Researcher: An aspartate on a helix of the target, the quinol monooxygenase YgiN from Micrococcales, has several side chains of this antibody Fv gathered around it.

The target sequence is: MATVMGIARFVFHAGAVDEFTRLSRQCVQIVEQEDTGTTRYEVYLNADRTEAIVIEEYVDAAAFFDHLAHVGPDLMAAISKTGTLTGEVLGSPSADLRERLANAPVSLFAPHLRAIT

The starting Fv is: VH: QVQLVESGGGVVRPGRSLRLSCAASGFKFRFRPMNWVRQAPGKGLEWVAYIANYGVATYYRDSVKGRFTISRDDSKNTLYLQMNSLRTEDTAVYYCARVLYDGQRPVYPLRAMDVWGLGTTVTVSS VL: DIVMTQSPLSLSVTPGEPASISCRSSQSLLDSKGNNFLDWYLQKPGHSPQLLIYLASNRFSGVPDRFSGSGSGTEYTLKISRVEAEDVGVYYCMQDREFPLTFGQGTKLEIK

The two are predicted to dock like this:
């Protein structure tokens, strides 16, 4: 099973950071209360509080889709209204995952190099 | 099994209120967006209101905005429709309906309705 | 609001023969990824509606394979390859591309 990692980048509309934070807290609660295969879910703000980065990690594609099912399209739509979103998915997704991601606004990046630590 | 059961319908005069309930069982209610859909006697289906999972968004048909409120209590697995200032044109059978989840297409804003209750009848007449 | 128009509004079919119902939308139901947000329901006499087809062509679980959906953009078709007595009722299309969700007027299917 191949780990799935995601990076979401938000540039907020003016004054939208508090609403983004409120909605993102709901996502954090969903991860804690409902998800079983989500291993990382972290939200970072820049110093000016104008941008966020969300880092996500899932044990496999099934865990990723379970997270999406728990969140649902309406919470995602509400978060999307707080700013401009770009996203990347990192890993070796199955053909099934690649096909499902074809409708999402994300770029796929395959493993290339990693350091031994 | 998966089941939706509506209640709270009745006969009322114009200007009065009713509260409809929909009891859900056999699935994880909190993850599923829900709808109310109505059907006037001898007429077609008419969408009334939508509530997202966790209640994060609601939508209403224009003719009921400001009069009807959709809500949910996820701890009781229950969907509600508060109907205020009822009019004769609100006379209908009211169905609650669950939004489909398709695991093959989880990123789509799919809002097809896969499970429907039996309906509860609301009659608004003088 | 997206207006959904069905035709015919009524049809009478000999058992074992095919049936076809059309649904037209006032706006495209196609998104940028090629999904068509059009669903089909059957309401049998005395019953609540049941889902048949979603996203124009996907048969819902438990729906017989004699039902099929097709179409794109503003024009959609539900086909029944061989009508059976249990298929009688009113067929509705619905768009779920945007709120408000809107149904067609319904097509009553009867057996001759």
């Amino acid at each position: 099973m191949a780990t799935v990692m995601g990076i979401a980048r938000f540039v907020f509309h003016a004054g939208a950071v508090d609403e983004f934070t409120r909605l993102s807290r709901q996502c954090v609660q969903i991860v804690e209360q409902e998800d079983t295969g989500t291993t990382r879910y972290e939200v970072y703000l820049n110093a000016d509080r104008t941008e966020a980065i969300v880092i996500e990690e899932y044990v496999d594609a099934a865990a990723f889709f379970d997270h999406l099912a728990h969140v649902g399209p309406d919470l995602m739509a509400a978060i999307s209204k707080t700013g401009t979103l770009t996203g990347e998915v990192l890993g070796s997704p199955s053909a099934d995952l690649r096909e499902r991601l074809a409708n999402a606004p994300v770029s796929l990046f395959a493993p290339h190099l990693r350091a031994i630590t | 099994q998966v089941q939706l059961v509506e209640s709270g319908g009745g006969v009322v005069r114009p200007g009065r209120s009713l509260r409809l309930s929909c009891a859900a069982s056999g699935f994880k209610f909190r993850f599923r967006p829900m709808n109310w859909v109505r059907q006037a006697p001898g007429k077609g289906l008419e969408w009334v209101a939508y509530i997202a999972n966790y209640g994060v968004a609601t939508y209403y048909r224009d003719s009921v905005k400001g009069r009807f409120t959709i809500s949910r209590d996820d701890s009781k697995n229950t969907l509600y429709l508060q109907m205020n200032s009822l009019r004769t044109e609100d006379t209908a059978v009211y169905y609650c309906a669950r939004v489909l989840y398709d695991g093959q297409r989880p990123v789509y804003p799919l809002r097809a309705m896969d499970v429907w209750g039996l309906g509860t009848t609301v009659t608004v007449s003088s | 609001d997206i207006v959904m128009t069905q035709s015919p509004l009524s049809l009478s079919v000999t058992p074992g023969e095919p049936a076809s119902i059309s649904c037209r939308s006032s706006q495209s139901l196609l998104d940028s990824k090629g999904n068509n947000f059009l669903d089909w329901y059957l309401q049998k006499p005395g019953h609540s509606p049941q889902l048949l087809i979603y996203l124009a062509s996907n048969r819902f679980s438990g729906v017989p394979d004699r039902f099929s959906g097709s179409g794109s953009g503003t024009e959609y078709t539900l086909k029944i390859s061989r009508v059976e007595a249990e298929d009688v009722g009113v067929y509705y299309c619905m768009q779920d591309r945007e709120f408000p969700l809107t149904f067609g007027q319904g097509t009553k299917l009867e057996i001759k």

How do they meet?

Modeller: All structures and binding effects here are computed predictions, not laboratory measurements. Numbering is sequential along each chain, with HC and LC marking the binder's heavy and light chains. Your aspartate is target D74, which meets HC Y50, A52 and R111. Elsewhere, HC R30 forms a salt bridge with target E34, and the third HC loop reaches target L68, R100 and N103.

Researcher: Suppose the first trial introduces HC R111L. What happens to binding?

Modeller: It is predicted to weaken. The arginine, in the third HC loop, forms a salt bridge with target D74, which leucine cannot do. Losing that charge pair is the likely cost, though the leucine's position is uncertain.

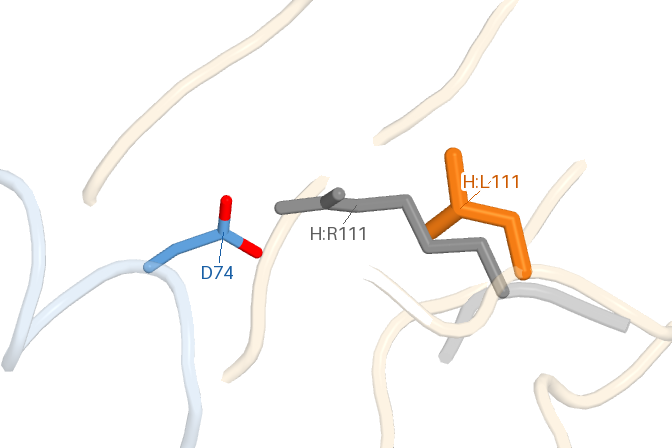
HC R111L beside target D74, with the old side chain gray, the new one orange and target residues blue. Here and below, any dashes link polar atoms that lie close in one sampled model; some don't hold up in repeat predictions, and the text doesn't count them.

Researcher: Does HC N53F, in the second loop, hurt or help?

Modeller: It hurts predicted binding badly. Asparagine hydrogen-bonds to the backbone of target H70 and V71, while phenylalanine cannot be placed reliably. A large ring may simply not fit so close to the target backbone.

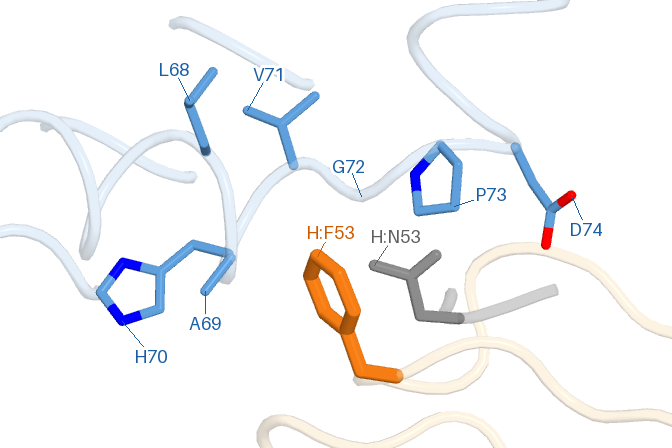
HC N53F with the target stretch from L68 to D74.

Researcher: Would HC F31Y, in the first loop, bind any differently from the starting design?

Modeller: Yes, more weakly in the prediction. Phenylalanine rests against target E34 and H70. There may be no room for an added hydroxyl, but without a dependable placement for tyrosine, the contacts cannot settle that.

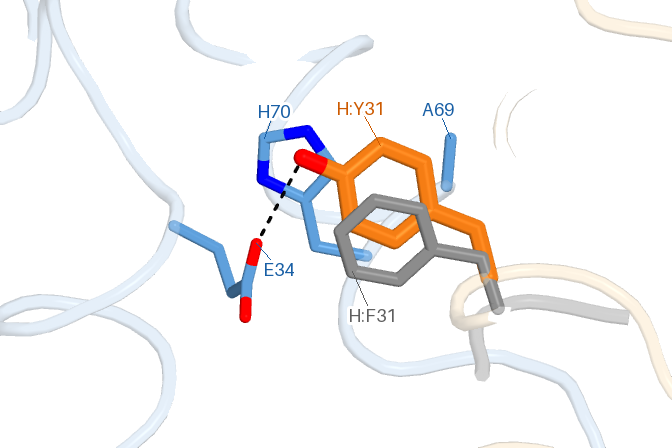
HC F31Y near target E34, A69 and H70.

Researcher: Would HC Q104P, in the third loop, count as affinity maturation?

Modeller: No, predicted affinity stays about flat. Glutamine hydrogen-bonds to target R100, whereas proline only grazes target F65 and R100. Meanwhile HC R105 gains packing and a salt bridge with target E99, and HC Y108 meets target P73, which may offset the loss. The starting design remains the best design so far.

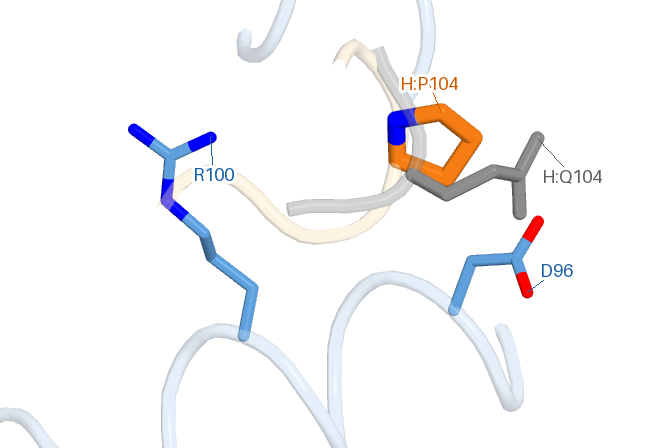
HC Q104P with target D96 and R100.

Researcher: Is HC P33S, in the first loop, something I'd regret ordering?

Modeller: No, predicted binding improves greatly, and this becomes the best design so far. Proline hardly reaches target D74, while serine hydrogen-bonds to it. New packing joins HC Y54 to target Q26, HC Y101 to target P73, and HC P106 to target R100. HC Y50 loses its packing against target D74, and HC N53 its bond to target H70. Such widespread shifts suggest that freeing the loop from proline may matter more than the new bond.

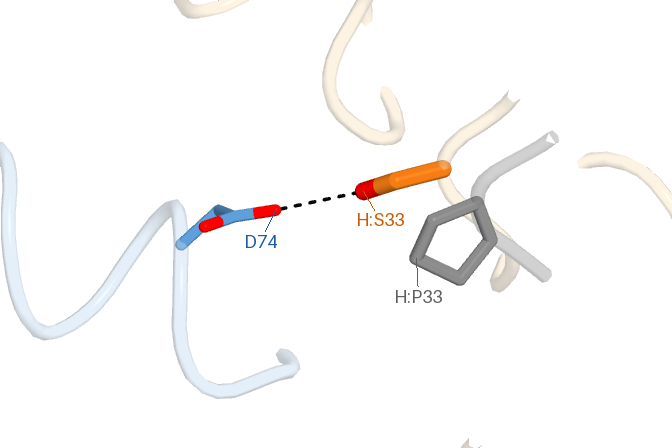
HC P33S beside target D74.

Researcher: With that serine kept, suppose LC K33T is introduced. What happens?

Modeller: Little change in binding is predicted, so it is not kept. The lysine, in the first LC loop, lies against target N103 and hydrogen-bonds to its backbone. Threonine makes no consistent contact, which suggests those interactions contribute little.

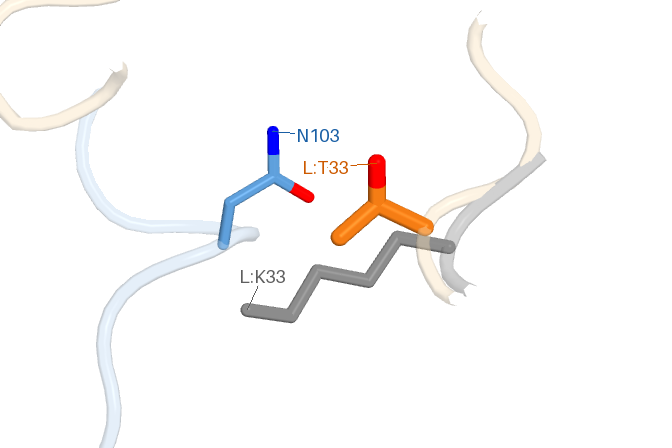
LC K33T beside target N103.

Researcher: Say whether HC P106V, in the third loop, hurts or helps.

Modeller: It hurts modelled binding. Proline touches target F65, L68 and R100, and valine keeps only L68. HC Y54 also loses target Q26 and H70, and HC Y101 loses target P73, although HC Y50 and N53 regain their earlier contacts. Proline's rigid ring may hold this loop in a shape that suits the target.

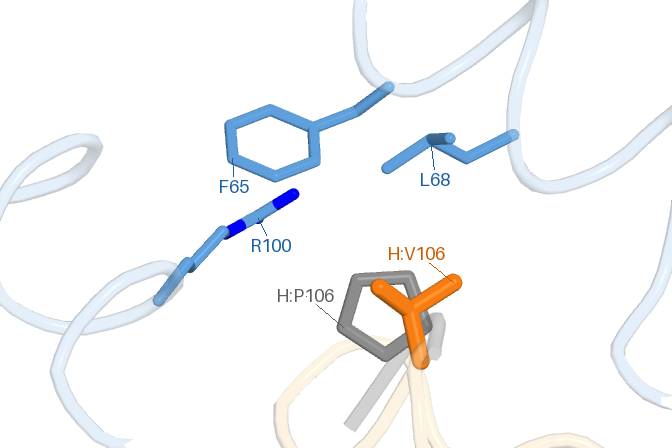
HC P106V with target F65, L68 and R100.

Researcher: Would the neighboring mutation, HC V107F, bind any differently from the best design so far?

Modeller: Yes, it is predicted to bind more strongly, and it is carried forward with HC P33S. Valine touches target M76 and A104. Phenylalanine keeps both and extends to target L68 and L101, probably filling a hydrophobic patch more completely. HC Y50 and V56 also gain packing against target D74, while HC Q104 loses its packing against target R100.

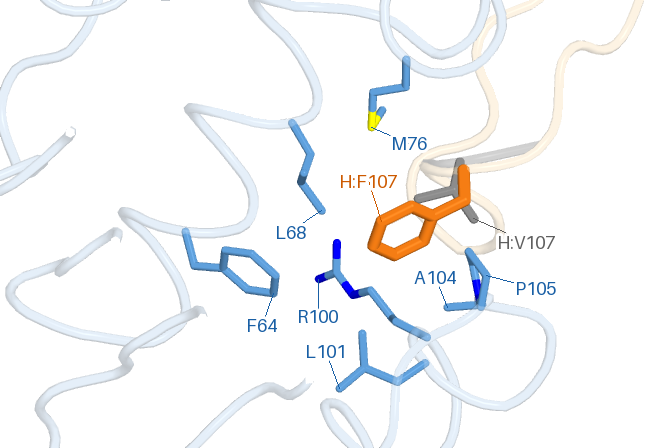
HC V107F among target residues including L68, M76, L101 and A104.

Researcher: Would HC Y101L, in the same loop, be an affinity-maturing mutation?

Modeller: No, it sharply erodes predicted affinity. Tyrosine spans target A69 and P73, but leucine reaches only A69, and HC P109 loses contact with target P73 too. The broad ring may both cover this surface and support the rest of the loop.

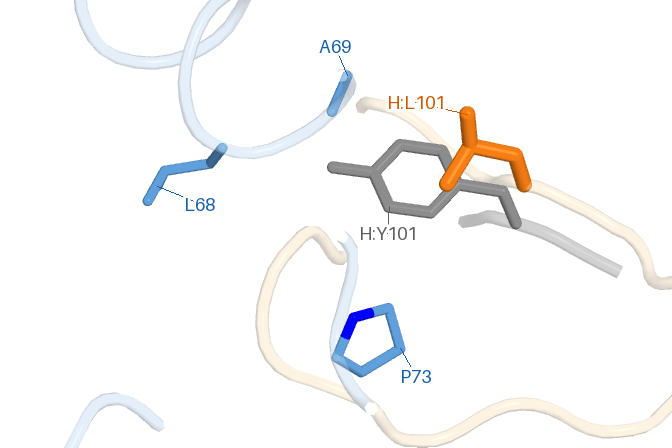
HC Y101L with target L68, A69 and P73.

Researcher: Would I regret ordering HC N53V?

Modeller: Not really; expected binding is about unchanged, and asparagine stays. Its hydrogen bond to the backbone of target V71 gives way to faint contact with target V71, D74 and L75, while HC Y54 gains packing against target L75. The bond therefore looks replaceable, which supports bulk as the trouble with phenylalanine here.

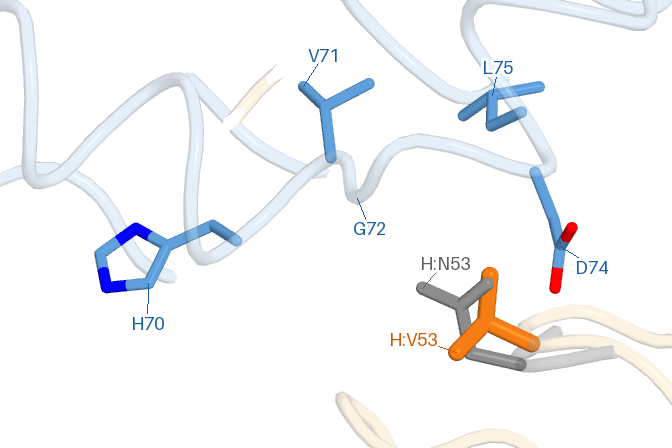
HC N53V near target H70, V71, G72, D74 and L75.

Researcher: Suppose a trial makes HC S33R. What becomes of binding?

Modeller: The prediction shows hardly any change, so serine stays. Arginine trades the hydrogen bond to target D74 for packing against target P73. HC F107 and LC K33 gain contacts with target N103, while HC Y54 loses target Q26, and HC Y101 and P109 lose target P73. Since two such different residues fare alike, the earlier gain here may owe most to removing proline.

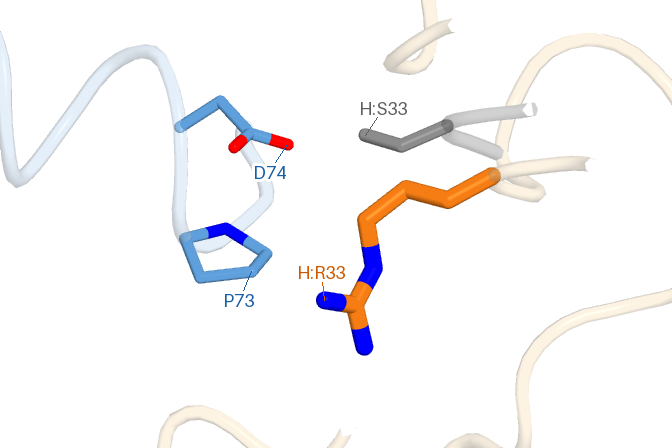
HC S33R beside target P73 and D74.

Researcher: Does HC P106F help or hurt?

Modeller: It hurts computed binding. In the best design so far, the proline touches target F65 and L68. Phenylalanine keeps both and adds target R100, but HC F107 loses target L101. With valine also faring worse, this position seems to depend on proline's shape more than on hydrophobic surface.

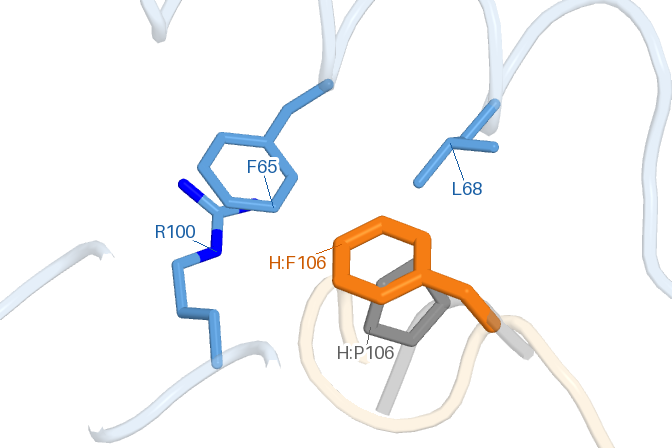
HC P106F with target F65, L68 and R100.

Researcher: Would HC P109L, further along that loop, leave binding any different?

Modeller: Yes, stronger in the prediction, making this the best design so far. Proline touches only target P73, while leucine also lies against target D74 and A77. Its longer side chain plausibly covers more of that helix.

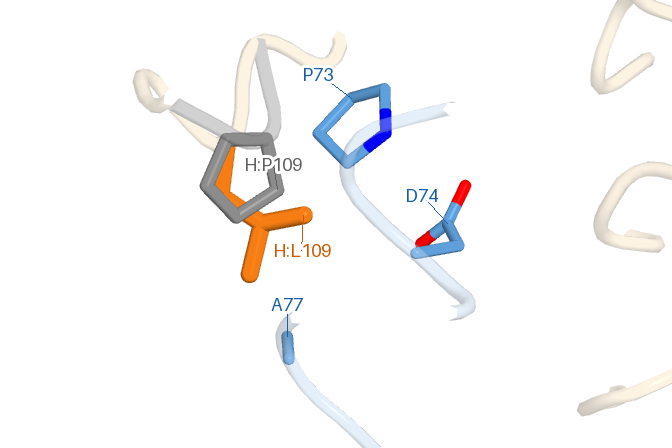
HC P109L with target P73, D74 and A77.

Researcher: Would HC Y54N, in the second loop, mature affinity?

Modeller: No, predicted affinity falls steeply. Tyrosine sits against target Q26 and I30 and hydrogen-bonds to the backbone of target H70. Asparagine is probably too small to bridge them, though its own placement is unresolved.

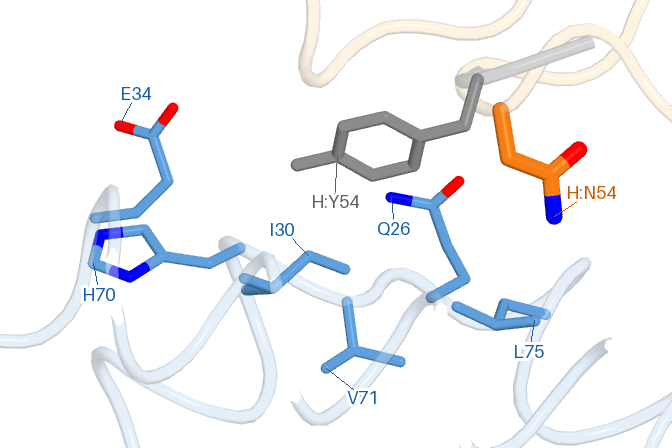
HC Y54N, laid onto the earlier design's pose, with target residues including Q26, I30 and H70.

Researcher: Which design ranks best overall?

Modeller: The one carrying HC P33S, V107F and P109L. It is predicted to bind far better than the start, with a confidently modelled interface.

Its sequence is: VH: QVQLVESGGGVVRPGRSLRLSCAASGFKFRFRSMNWVRQAPGKGLEWVAYIANYGVATYYRDSVKGRFTISRDDSKNTLYLQMNSLRTEDTAVYYCARVLYDGQRPFYLLRAMDVWGLGTTVTVSS VL: DIVMTQSPLSLSVTPGEPASISCRSSQSLLDSKGNNFLDWYLQKPGHSPQLLIYLASNRFSGVPDRFSGSGSGTEYTLKISRVEAEDVGVYYCMQDREFPLTFGQGTKLEIK

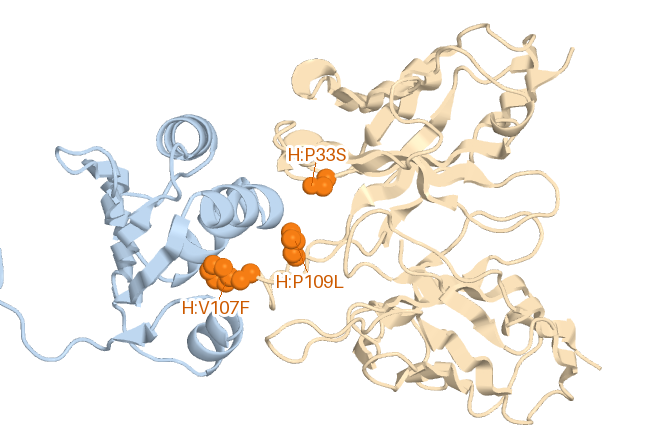
The final complex, with the target pale blue, the binder pale orange and the side chains from HC P33S, V107F and P109L as orange spheres.

Researcher: So what does this target want from a binder?

Modeller: The predictions favor surrounding target D74 with a positive charge at HC R111, a hydrogen bond from HC Y50 and leucine packing at HC 109. They also favor aromatic rings: HC F107 on the patch around target L68 and M76, HC Y101 across target A69 and P73, HC Y54 against target Q26 and I30, and HC F31 against target E34 and H70.

Proline depends on its setting. It is preferred at HC 106, tolerated at HC 104 and bettered at HC 109 and HC 33, where serine and arginine serve about equally. LC 33 accepts threonine, and HC 53 accepts a compact valine. The predictions argue against a bulky ring at HC 53, an added hydroxyl at HC 31, losing the charge at HC 111, and shrinking the tyrosines at HC 54 and 101.